Researcher: The target is an NTF2 domain-containing protein from Mesangiospermae.

Target sequence: MASAAAATQVGTYFLRNYYNLLQQNPDVVHQFYSEASTMVRVDDLNGTNTTANSMMDIHSLIMSLNFTQIEIKTANFANSWGDGVLVMVSGLVQTKEYNNQRKFIQMFFLAPQEKGYFVLNDYFHFVDQEQVQPAQVRAQEAFETNMASNTVQTSKIYHPK

Starting minibinder sequence: PDVSKMSVDEMEAYFKEALASGLSVEEVREVYEAVDAELEKRAGDAMARGAAQLIDILYRGWLAKQ

A model of the two together, with the target as the first chain:
């Protein structure tokens, strides 16, 4: 007799293993998915919005991520349709391309299968709030204050910070 | 070691150690099959079902590299 698993237990095991494998063994991570799965990645800073709709495309997308370190800040779980489990994550990720950590949100829908669960839906979004430099903001404010008196406003602005 | 006396977490750790120990393909298969069979006996437990999928993923990934 099948019984619903506690969403928190299922989600916690999944997240621990998913992100550990993503950092250490990314070449197997696509095996959490199926041919029915959809993976979406959004990065507004780089202007990309990518969807993968097959295990082959999901594998390729995962192999392109180059995540070196992932820190989960929050994780929340809910039972959902069809004995599925919703998993909602926020955290910080570092990639090989950048030394700075970037804030992200990610949502998974875990659907049951004969042995365990698979990721049916996966949505990942970088949160851009951390890219604004205080010097640029200060320069914009000074520019606006002085616009009637200055050379037309394409001048390099003092932002040594 | 007797996997029926292990927790789910202990079985996962046992399998991961076998993958890291330089064992032959046959030896790793024996460990995999023992752990998978015990987790299947516990299939009413969501943690055991999740662990069974995880060790299958790790095993298939390890095999591809042999």
């Amino acid at each position: 007799m099948a019984s619903a698993a506690a969403a928190t237990q299922v989600g916690t095991y999944f997240l621990r293993n998913y992100y550990n494998l993503l950092q250490q063994n990314p070449d197997v991570v696509h095996q959490f998915y199926s041919e029915a799965s959809t993976m979406v990645r959004v990065d507004d800073l780089n202007g990309t919005n990518t969807t993968a709709n097959s295990m082959m495309d999901i594998h390729s997308l995962i192999m392109s991520l180059n995540f070196t370190q992932i820190e989960i800040k929050t994780a929340n779980f809910a039972n959902s349709w069809g004995d599925g489990v919703l998993v909602m994550v926020s955290g910080l990720v570092q990639t090989k391309e950048y030394n700075n950590q970037r804030k992200f949100i990610q949502m998974f829908f875990l659907a049951p299968q004969e042995k365990g669960y698979f990721v049916l839906n996966d949505y990942f979004h970088f949160v851009d709030q951390e890219q604004v430099q205080p010097a640029q903001v200060r320069a914009q404010e000074a520019f606006e204050t002085n616009m009637a008196s200055n050379t037309v406003q394409t001048s390099k602005i003092y932002h040594p910070k | 070691p007797d996997v029926s006396k292990m927790s789910v977490d202990e079985m996962e750790a046992y399998f991961k150690e076998a993958l890291a120990s330089g064992l032959s393909v046959e030896e790793v298969r024996e460990v995999y099959e023992a752990v998978d069979a015990e987790l299947e006996k516990r299939a009413g437990d969501a943690m055991a079902r999740g662990a069974a999928q995880l060790i299958d993923i790790l095993y298939r990934g390890w095999l591809a590299k042999q």

Modeller: All structures and binding effects here are computed predictions, not measurements.

Researcher: The first design makes the binder edit I57F. In helix 3, Ile57 rests against the target's Val28, Gln31 and Phe32. What does a ring do there?

Modeller: It is predicted to destabilize the complex, so the starting design remains the current lead. No reliable binding arrangement emerges, which leaves crowding by the larger side chain as only a guess.

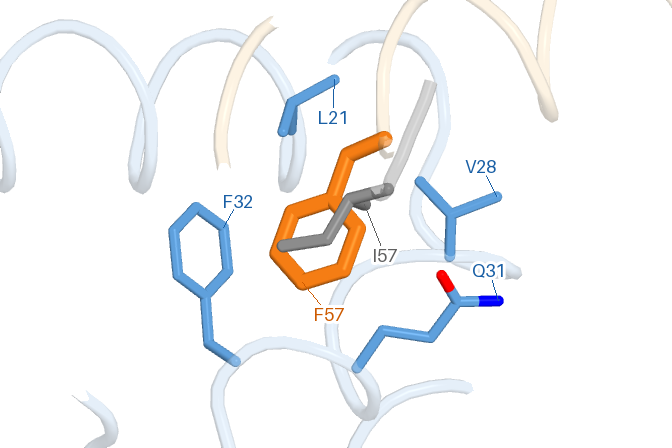
The I57F edit, with the old side chain in gray, the new one in orange, and target Leu21, Val28, Gln31 and Phe32 in blue. These views use one predicted model apiece and draw its polar contacts as dashes; a bond that most other predictions lack is treated as absent in the text.

Researcher: What about R49Y with D56Q, both in helix 3? Arg49 only grazes target Lys115, Gly116 and Tyr117, and Asp56 has no lasting target contact.

Modeller: Predicted affinity is higher, and this becomes the current lead. Tyr49 lies against target Gly116 and Tyr117 and hydrogen bonds to the Gly116 backbone, while Gln56 finds no steady partner. A flat ring with a hydroxyl plausibly suits the accessible backbone at a glycine, but neither edit can be credited separately.

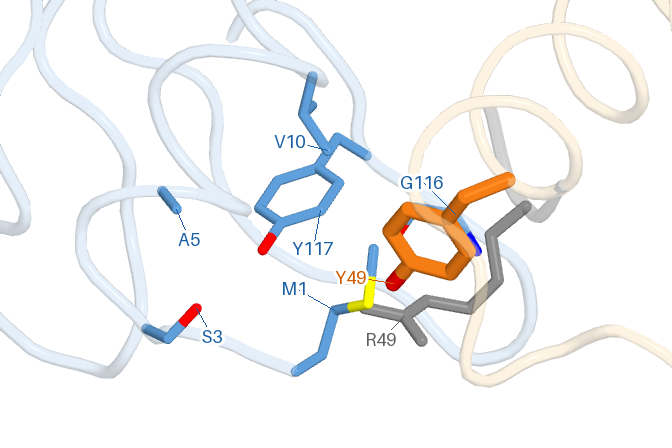
The R49Y edit, with target Met1, Ser3, Ala5, Val10, Gly116 and Tyr117.

Researcher: Arg60, in binder helix 3, leans on target Gln31. How does R60G fare?

Modeller: It comes out behind in the prediction, so Arg60 stays. Glycine keeps no steady contact with the target. The likely cost is lost packing, perhaps together with glycine's tendency to loosen a helix.

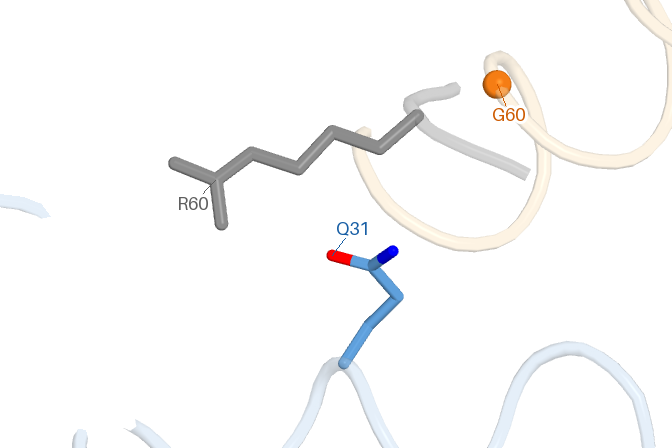
The R60G edit beside target Gln31.

Researcher: The next design pairs E12I with L54S. Glu12 in helix 1 hydrogen bonds to target Tyr13, and Leu54 in helix 3 sits against target Asn17. What happens?

Modeller: Predicted affinity is far lower, and both edits are dropped. The binder cannot be placed with confidence, so new contacts are unknown. Isoleucine's side chain cannot hydrogen bond and serine offers little packing surface, so either edit could contribute.

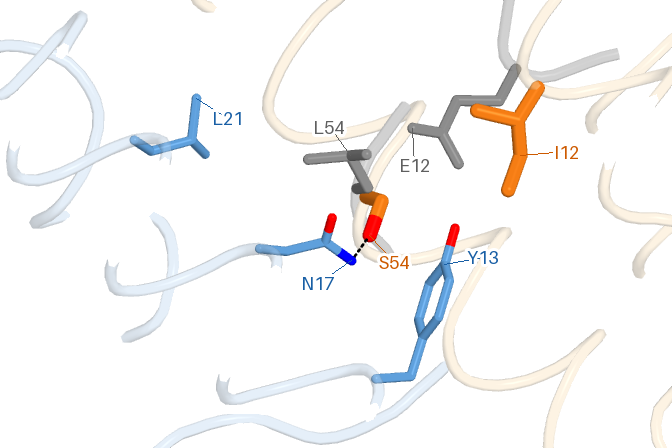
The L54S and E12I edits, with target Tyr13, Asn17 and Leu21.

Researcher: And M47E? Met47, in helix 3, packs against target Tyr13.

Modeller: This edit is predicted to stabilize the complex and joins the current lead. Glu47 only brushes Tyr13, but the binder shifts: its Ala46 now meets that ring, and its Gly50 backbone hydrogen bonds to target Asn17. Binder Glu12 loses its bond to Tyr13. The gain may come from the new seating, since the glutamate's own contacts do not explain it.

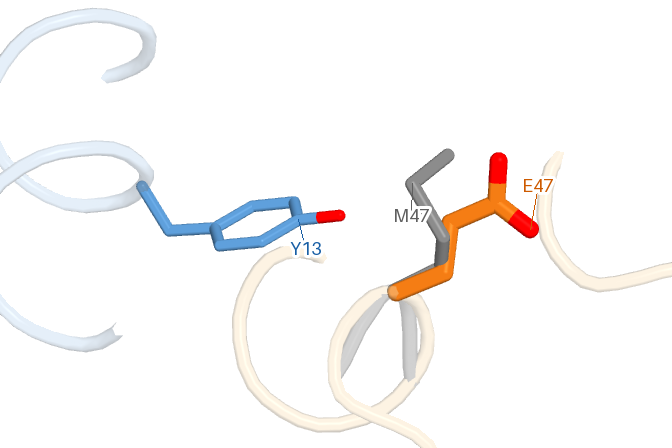
The M47E edit near target Tyr13, with the old binder laid onto the new pose.

Researcher: In that arrangement, binder Ile57 touches target Leu21, Val28, Gln31 and Phe32. What does I57A do?

Modeller: It comes out far behind in the prediction and is discarded. Ala57 reaches only Gln31 and Phe32. The binder moves again, gaining contacts with target Lys115, Tyr117 and Leu21 but losing those just made by its Ala46 and Gly50. A methyl group is probably too small to cover this largely hydrophobic patch.

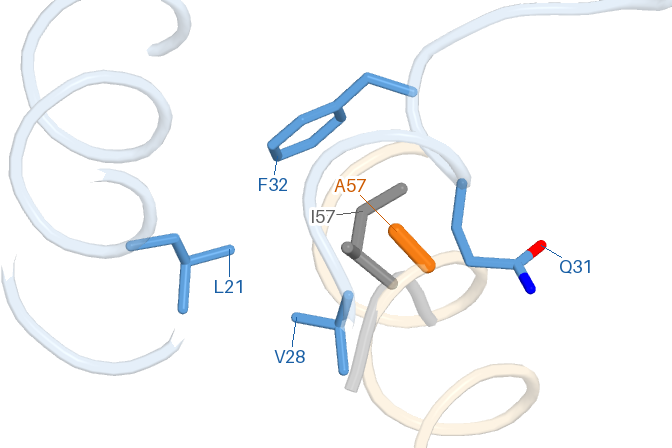
The I57A edit among target Leu21, Val28, Gln31 and Phe32.

Researcher: Next is G50M, in helix 3, where the Gly50 backbone bonds to target Asn17. What is the result?

Modeller: Predicted affinity is higher, making this the current lead. Met50 nestles against target Val10, Tyr13, Phe14 and Tyr117, and probably fills a hydrophobic hollow that glycine leaves empty. As the binder resettles, its Glu12 regains the bond to target Tyr13 and packs against it, and its Tyr49 bonds to the target's Gln113 backbone. These gains apparently outweigh losing the salt bridge from binder Glu40 to target Lys115 and some packing by binder Ala46 and Leu54.

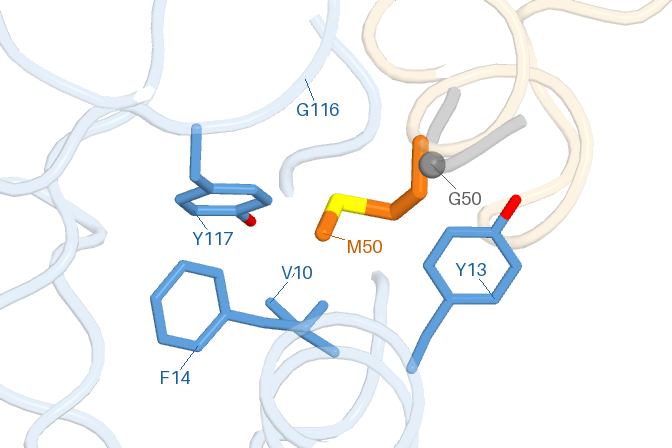
The G50M edit, with target Val10, Tyr13, Phe14, Gly116 and Tyr117 and the old binder laid onto the new pose.

Researcher: With binder Glu12 now bonded to and resting on target Tyr13, how does E12D compare?

Modeller: It is predicted to destabilize the complex, so Glu12 stays. Asp12 has no persistent target contact. The charge is unchanged, but a side chain one carbon shorter probably cannot reach the tyrosine.

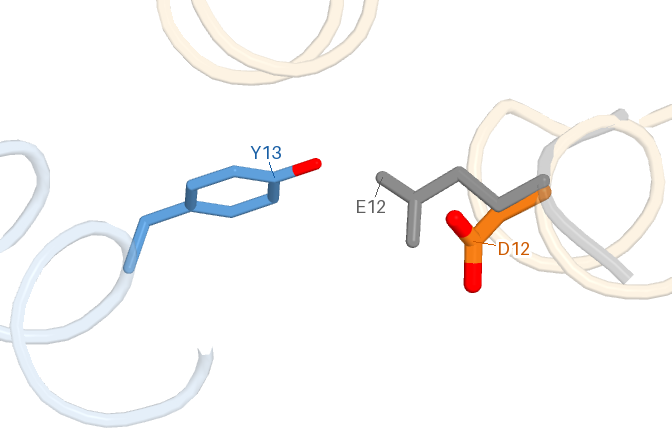
The E12D edit beside target Tyr13.

Researcher: What about M50F, where Met50 meets target Val10, Tyr13, Phe14 and Tyr117?

Modeller: Predicted affinity is much lower, and methionine is kept. Phe50 touches the same residues, but binder Glu12 loses its hold on target Tyr13. A flexible chain may adapt to this hollow where a rigid ring disturbs the surrounding fit. Having the same neighbors does not guarantee fitting them equally well.

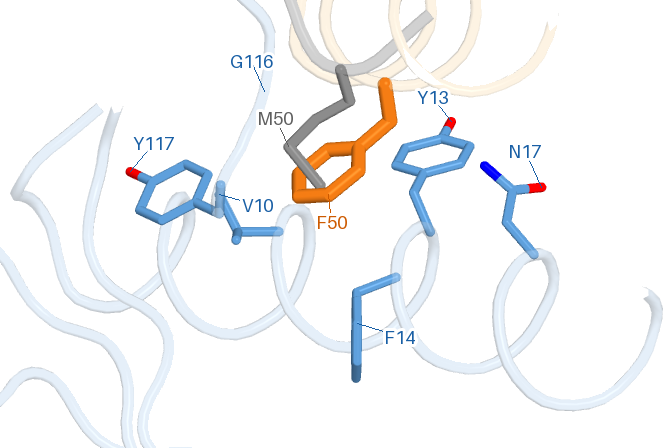
The M50F edit, with target Val10, Tyr13, Phe14, Asn17, Gly116 and Tyr117.

Researcher: Another design combines A52E and Q53E in helix 3. Ala52 touches target Lys115, while Gln53 lies along target Lys115 and Gly116 and bonds to the Tyr117 backbone. How does it do?

Modeller: The pair comes out behind in the prediction and is not kept. The old contacts survive, Glu52 adds a salt bridge to target Lys115, and Glu53 adds a hydrogen bond to target Gln113. The contacts therefore do not explain the result. Stripping water from neighboring carboxylates may cost more than the new bonds repay.

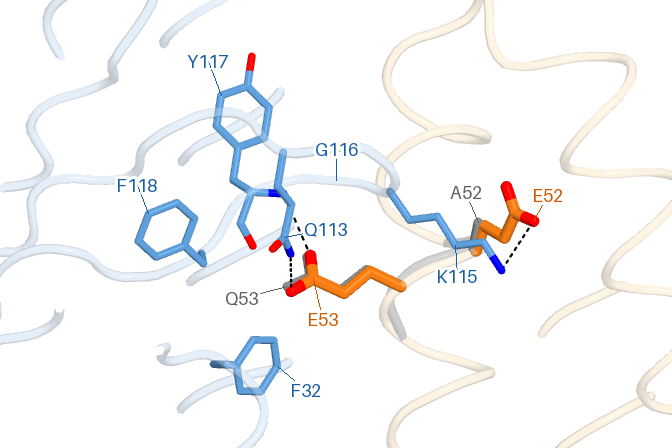
The Q53E and A52E edits, with target Phe32, Gln113, Lys115, Gly116, Tyr117 and Phe118.

Researcher: And A51Y with G61Y, also in helix 3? Ala51 just skims target Tyr13, as Gly61 does target Val28 and Gln31.

Modeller: Together they are predicted to destabilize the complex, so the current lead stands. Tyr51 packs against target Tyr13 and Asn17 and hydrogen bonds to Arg16 and Asn17. Tyr61 bonds to target Asp27 and rests on it and Val28. Despite further packing gains elsewhere, binder Glu12 loses target Tyr13 and binder Tyr49 loses target Glu114. The added bulk may displace more useful contacts, though neither edit is isolated.

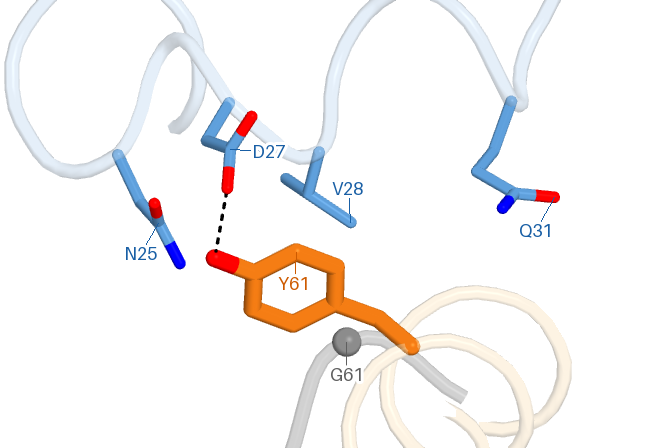
The G61Y edit, with target Asn25, Asp27, Val28 and Gln31.

Researcher: What does G61R do alone, at that same glycine near target Val28 and Gln31?

Modeller: Predicted affinity is lower, and Gly61 remains. Arg61 lies against target Asn25, Asp27 and Val28, forming a salt bridge with Asp27. Binder Glu12 trades target Tyr13 for a salt bridge with Arg16, and binder Tyr49 again loses target Glu114. Both designs suggest that a large residue here can disturb distant parts of the interface.

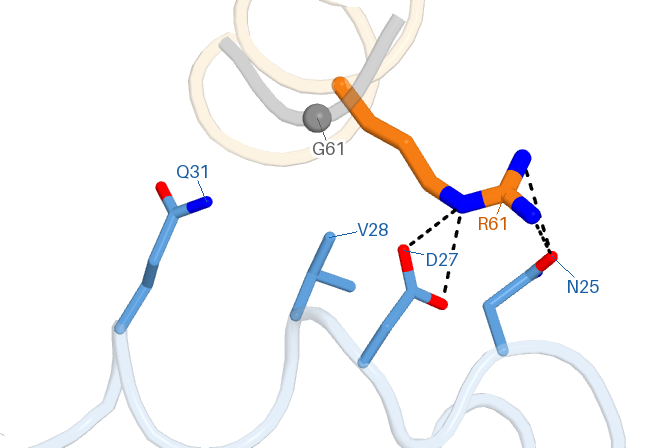
The G61R edit near target Asn25, Asp27, Val28 and Gln31.

Researcher: Binder Ile57 currently contacts target Val28, Gln31 and Phe32. How does I57L fare?

Modeller: It comes out behind in the prediction, so isoleucine stays. Leu57 has the same partners, and the contacts offer no explanation. With phenylalanine and alanine also trailing, the patch seems to prefer both the size and the branching of isoleucine.

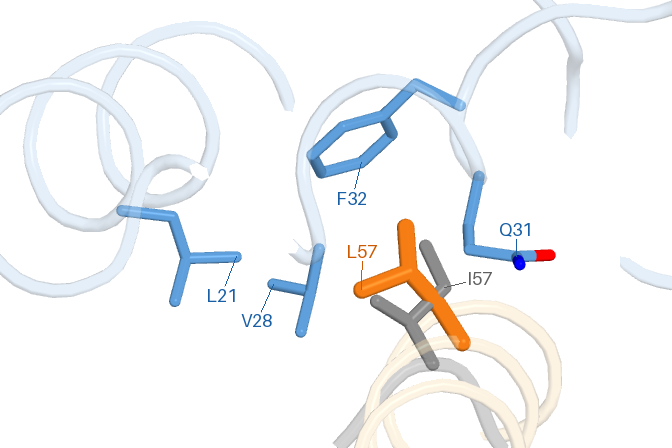
The I57L edit, with target Leu21, Val28, Gln31 and Phe32.

Researcher: Next come E12Y and Q56D together. Glu12 bonds to and packs against target Tyr13, while Gln56 hardly reaches target Gln31 and Lys115. What follows?

Modeller: They are predicted to destabilize the complex greatly, and neither is carried forward. Tyr12 only grazes target Asn17 and Asp56 has no steady partner, although binder Arg60 gains a hydrogen bond to target Gln31. Losing the Tyr13 interaction is a plausible cause, but Asp56 may share responsibility.

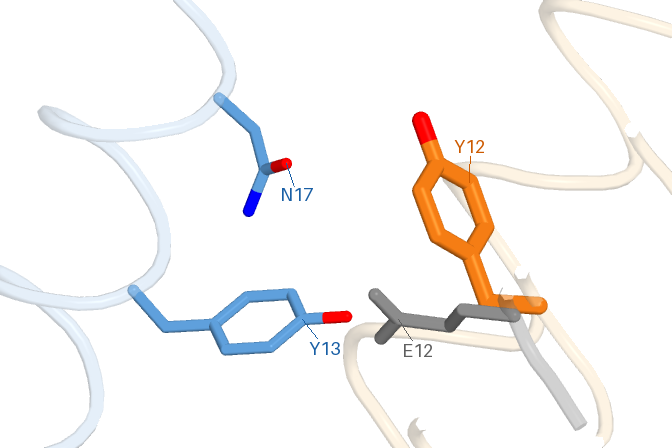
The E12Y edit, with target Tyr13 and Asn17.

Researcher: What about L58V with K65R, in helix 3? Leu58 presses on target Leu21, and Lys65 lightly touches target Asn25 and Asp27.

Modeller: Predicted affinity is far lower, leaving the current lead unchanged. Val58 has no lasting target contact, and Arg65 merely brushes target Asn25 and Val28. Valine is shorter than leucine and less suited to helices, which could explain the loss, but the two effects cannot be separated.

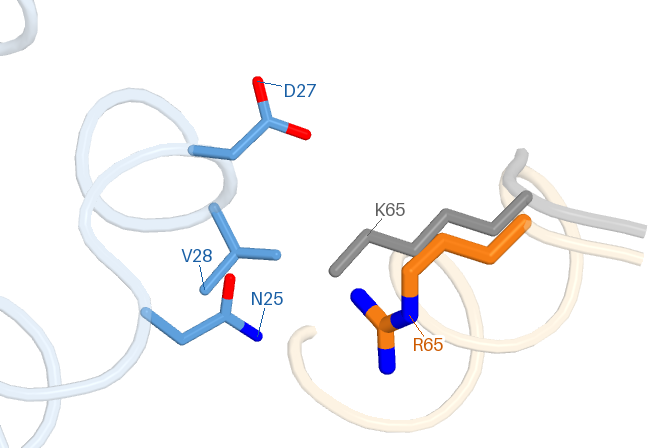
The K65R edit, with target Asn25, Asp27 and Val28.

Researcher: How does E12W do alone, replacing the glutamate that bonds to target Tyr13?

Modeller: It comes out far behind in the prediction and is set aside. Trp12 makes no steady target contact. Despite gains at binder Leu54 and Ile57, the backbone hydrogen bond between binder Tyr49 and target Gly116 disappears. Aromatic bulk apparently cannot replace a carboxylate with the reach to meet Tyr13.

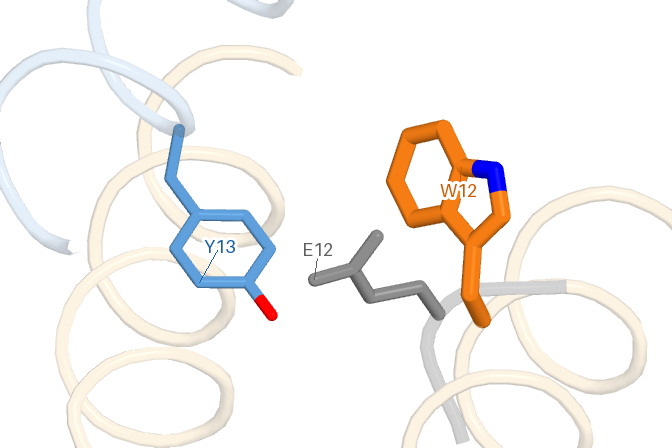
The E12W edit beside target Tyr13.

Researcher: And L54R, where Leu54 rests against target Asn17?

Modeller: Predicted affinity is much lower, so Leu54 is retained. Arg54 still packs against Asn17 and adds a hydrogen bond, but binder Glu12 loses target Tyr13 and binder Tyr49 loses target Glu114. A long, charged side chain may be hard to accommodate here. A preference for nonpolar packing would also fit the earlier design containing serine.

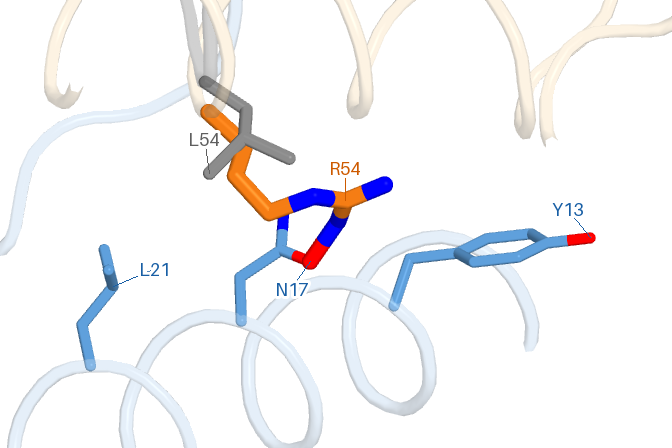
The L54R edit, with target Tyr13, Asn17 and Leu21.

Researcher: Binder Gln56 makes only glancing contact with target Gln31 and Lys115. What does Q56R do?

Modeller: It is predicted to destabilize the complex and is not adopted. Arg56 touches those residues just as lightly. Binder Leu54 gains target Leu21, but binder Glu12 loses target Tyr13, and binder Asp36 loses its salt bridge to target Lys115. Positive charge near that lysine may be unfavorable.

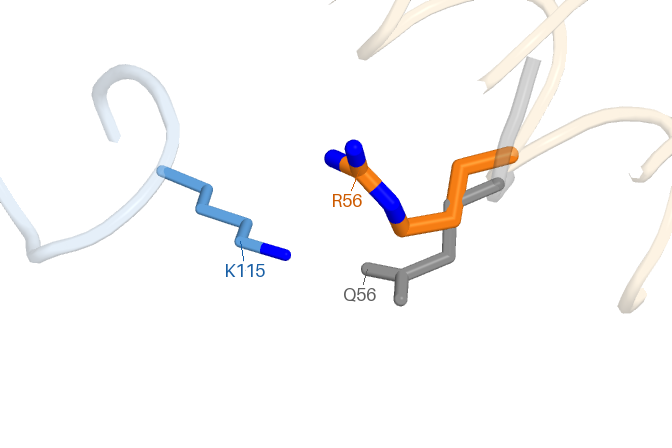
The Q56R edit beside target Lys115.

Researcher: Which design is best overall?

Modeller: The one carrying M47E, R49Y, G50M and D56Q. Its predicted affinity is far higher than that of the starting design, and its interface is modelled with confidence.

Final sequence: PDVSKMSVDEMEAYFKEALASGLSVEEVREVYEAVDAELEKRAGDAEAYMAAQLIQILYRGWLAKQ

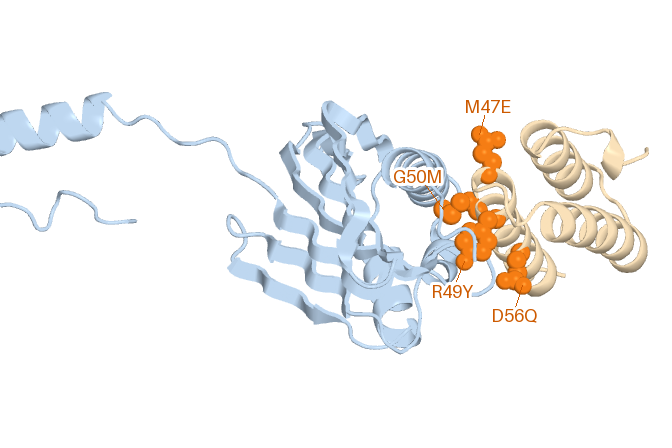
The whole final complex, with the target in pale blue, the binder in pale orange and side chains that differ from the start as orange spheres.

Researcher: What does this target want from a binder?

Modeller: The predictions favor closely fitted nonpolar side chains along binder helix 3. Flexible Met50 suits target Val10, Tyr13, Phe14 and Tyr117, and branched Ile57 suits target Val28, Gln31 and Phe32. Binder Leu54 and Leu58 cover target Asn17 and Leu21, with binder Arg60 adding packing against target Gln31.

They also favor well-placed polar groups. Binder Tyr49 and Gln53 bond to the target backbone between Gln113 and Tyr117, binder Asp36 pairs with target Lys115, and binder Glu12 reaches target Tyr13. Positions 49, 53 and 58 change only in paired edits, and position 36 never changes, so their individual importance is less certain.

The predictions disfavor phenylalanine at binder position 50 or 57, trimming position 12, 57 or 60, bulk at 12 or 61, and arginine at 54 or 56. Extra hydrogen bonds and salt bridges often fail to raise predicted affinity here, so the favored approach is to fill empty hydrophobic space while preserving the fit around it.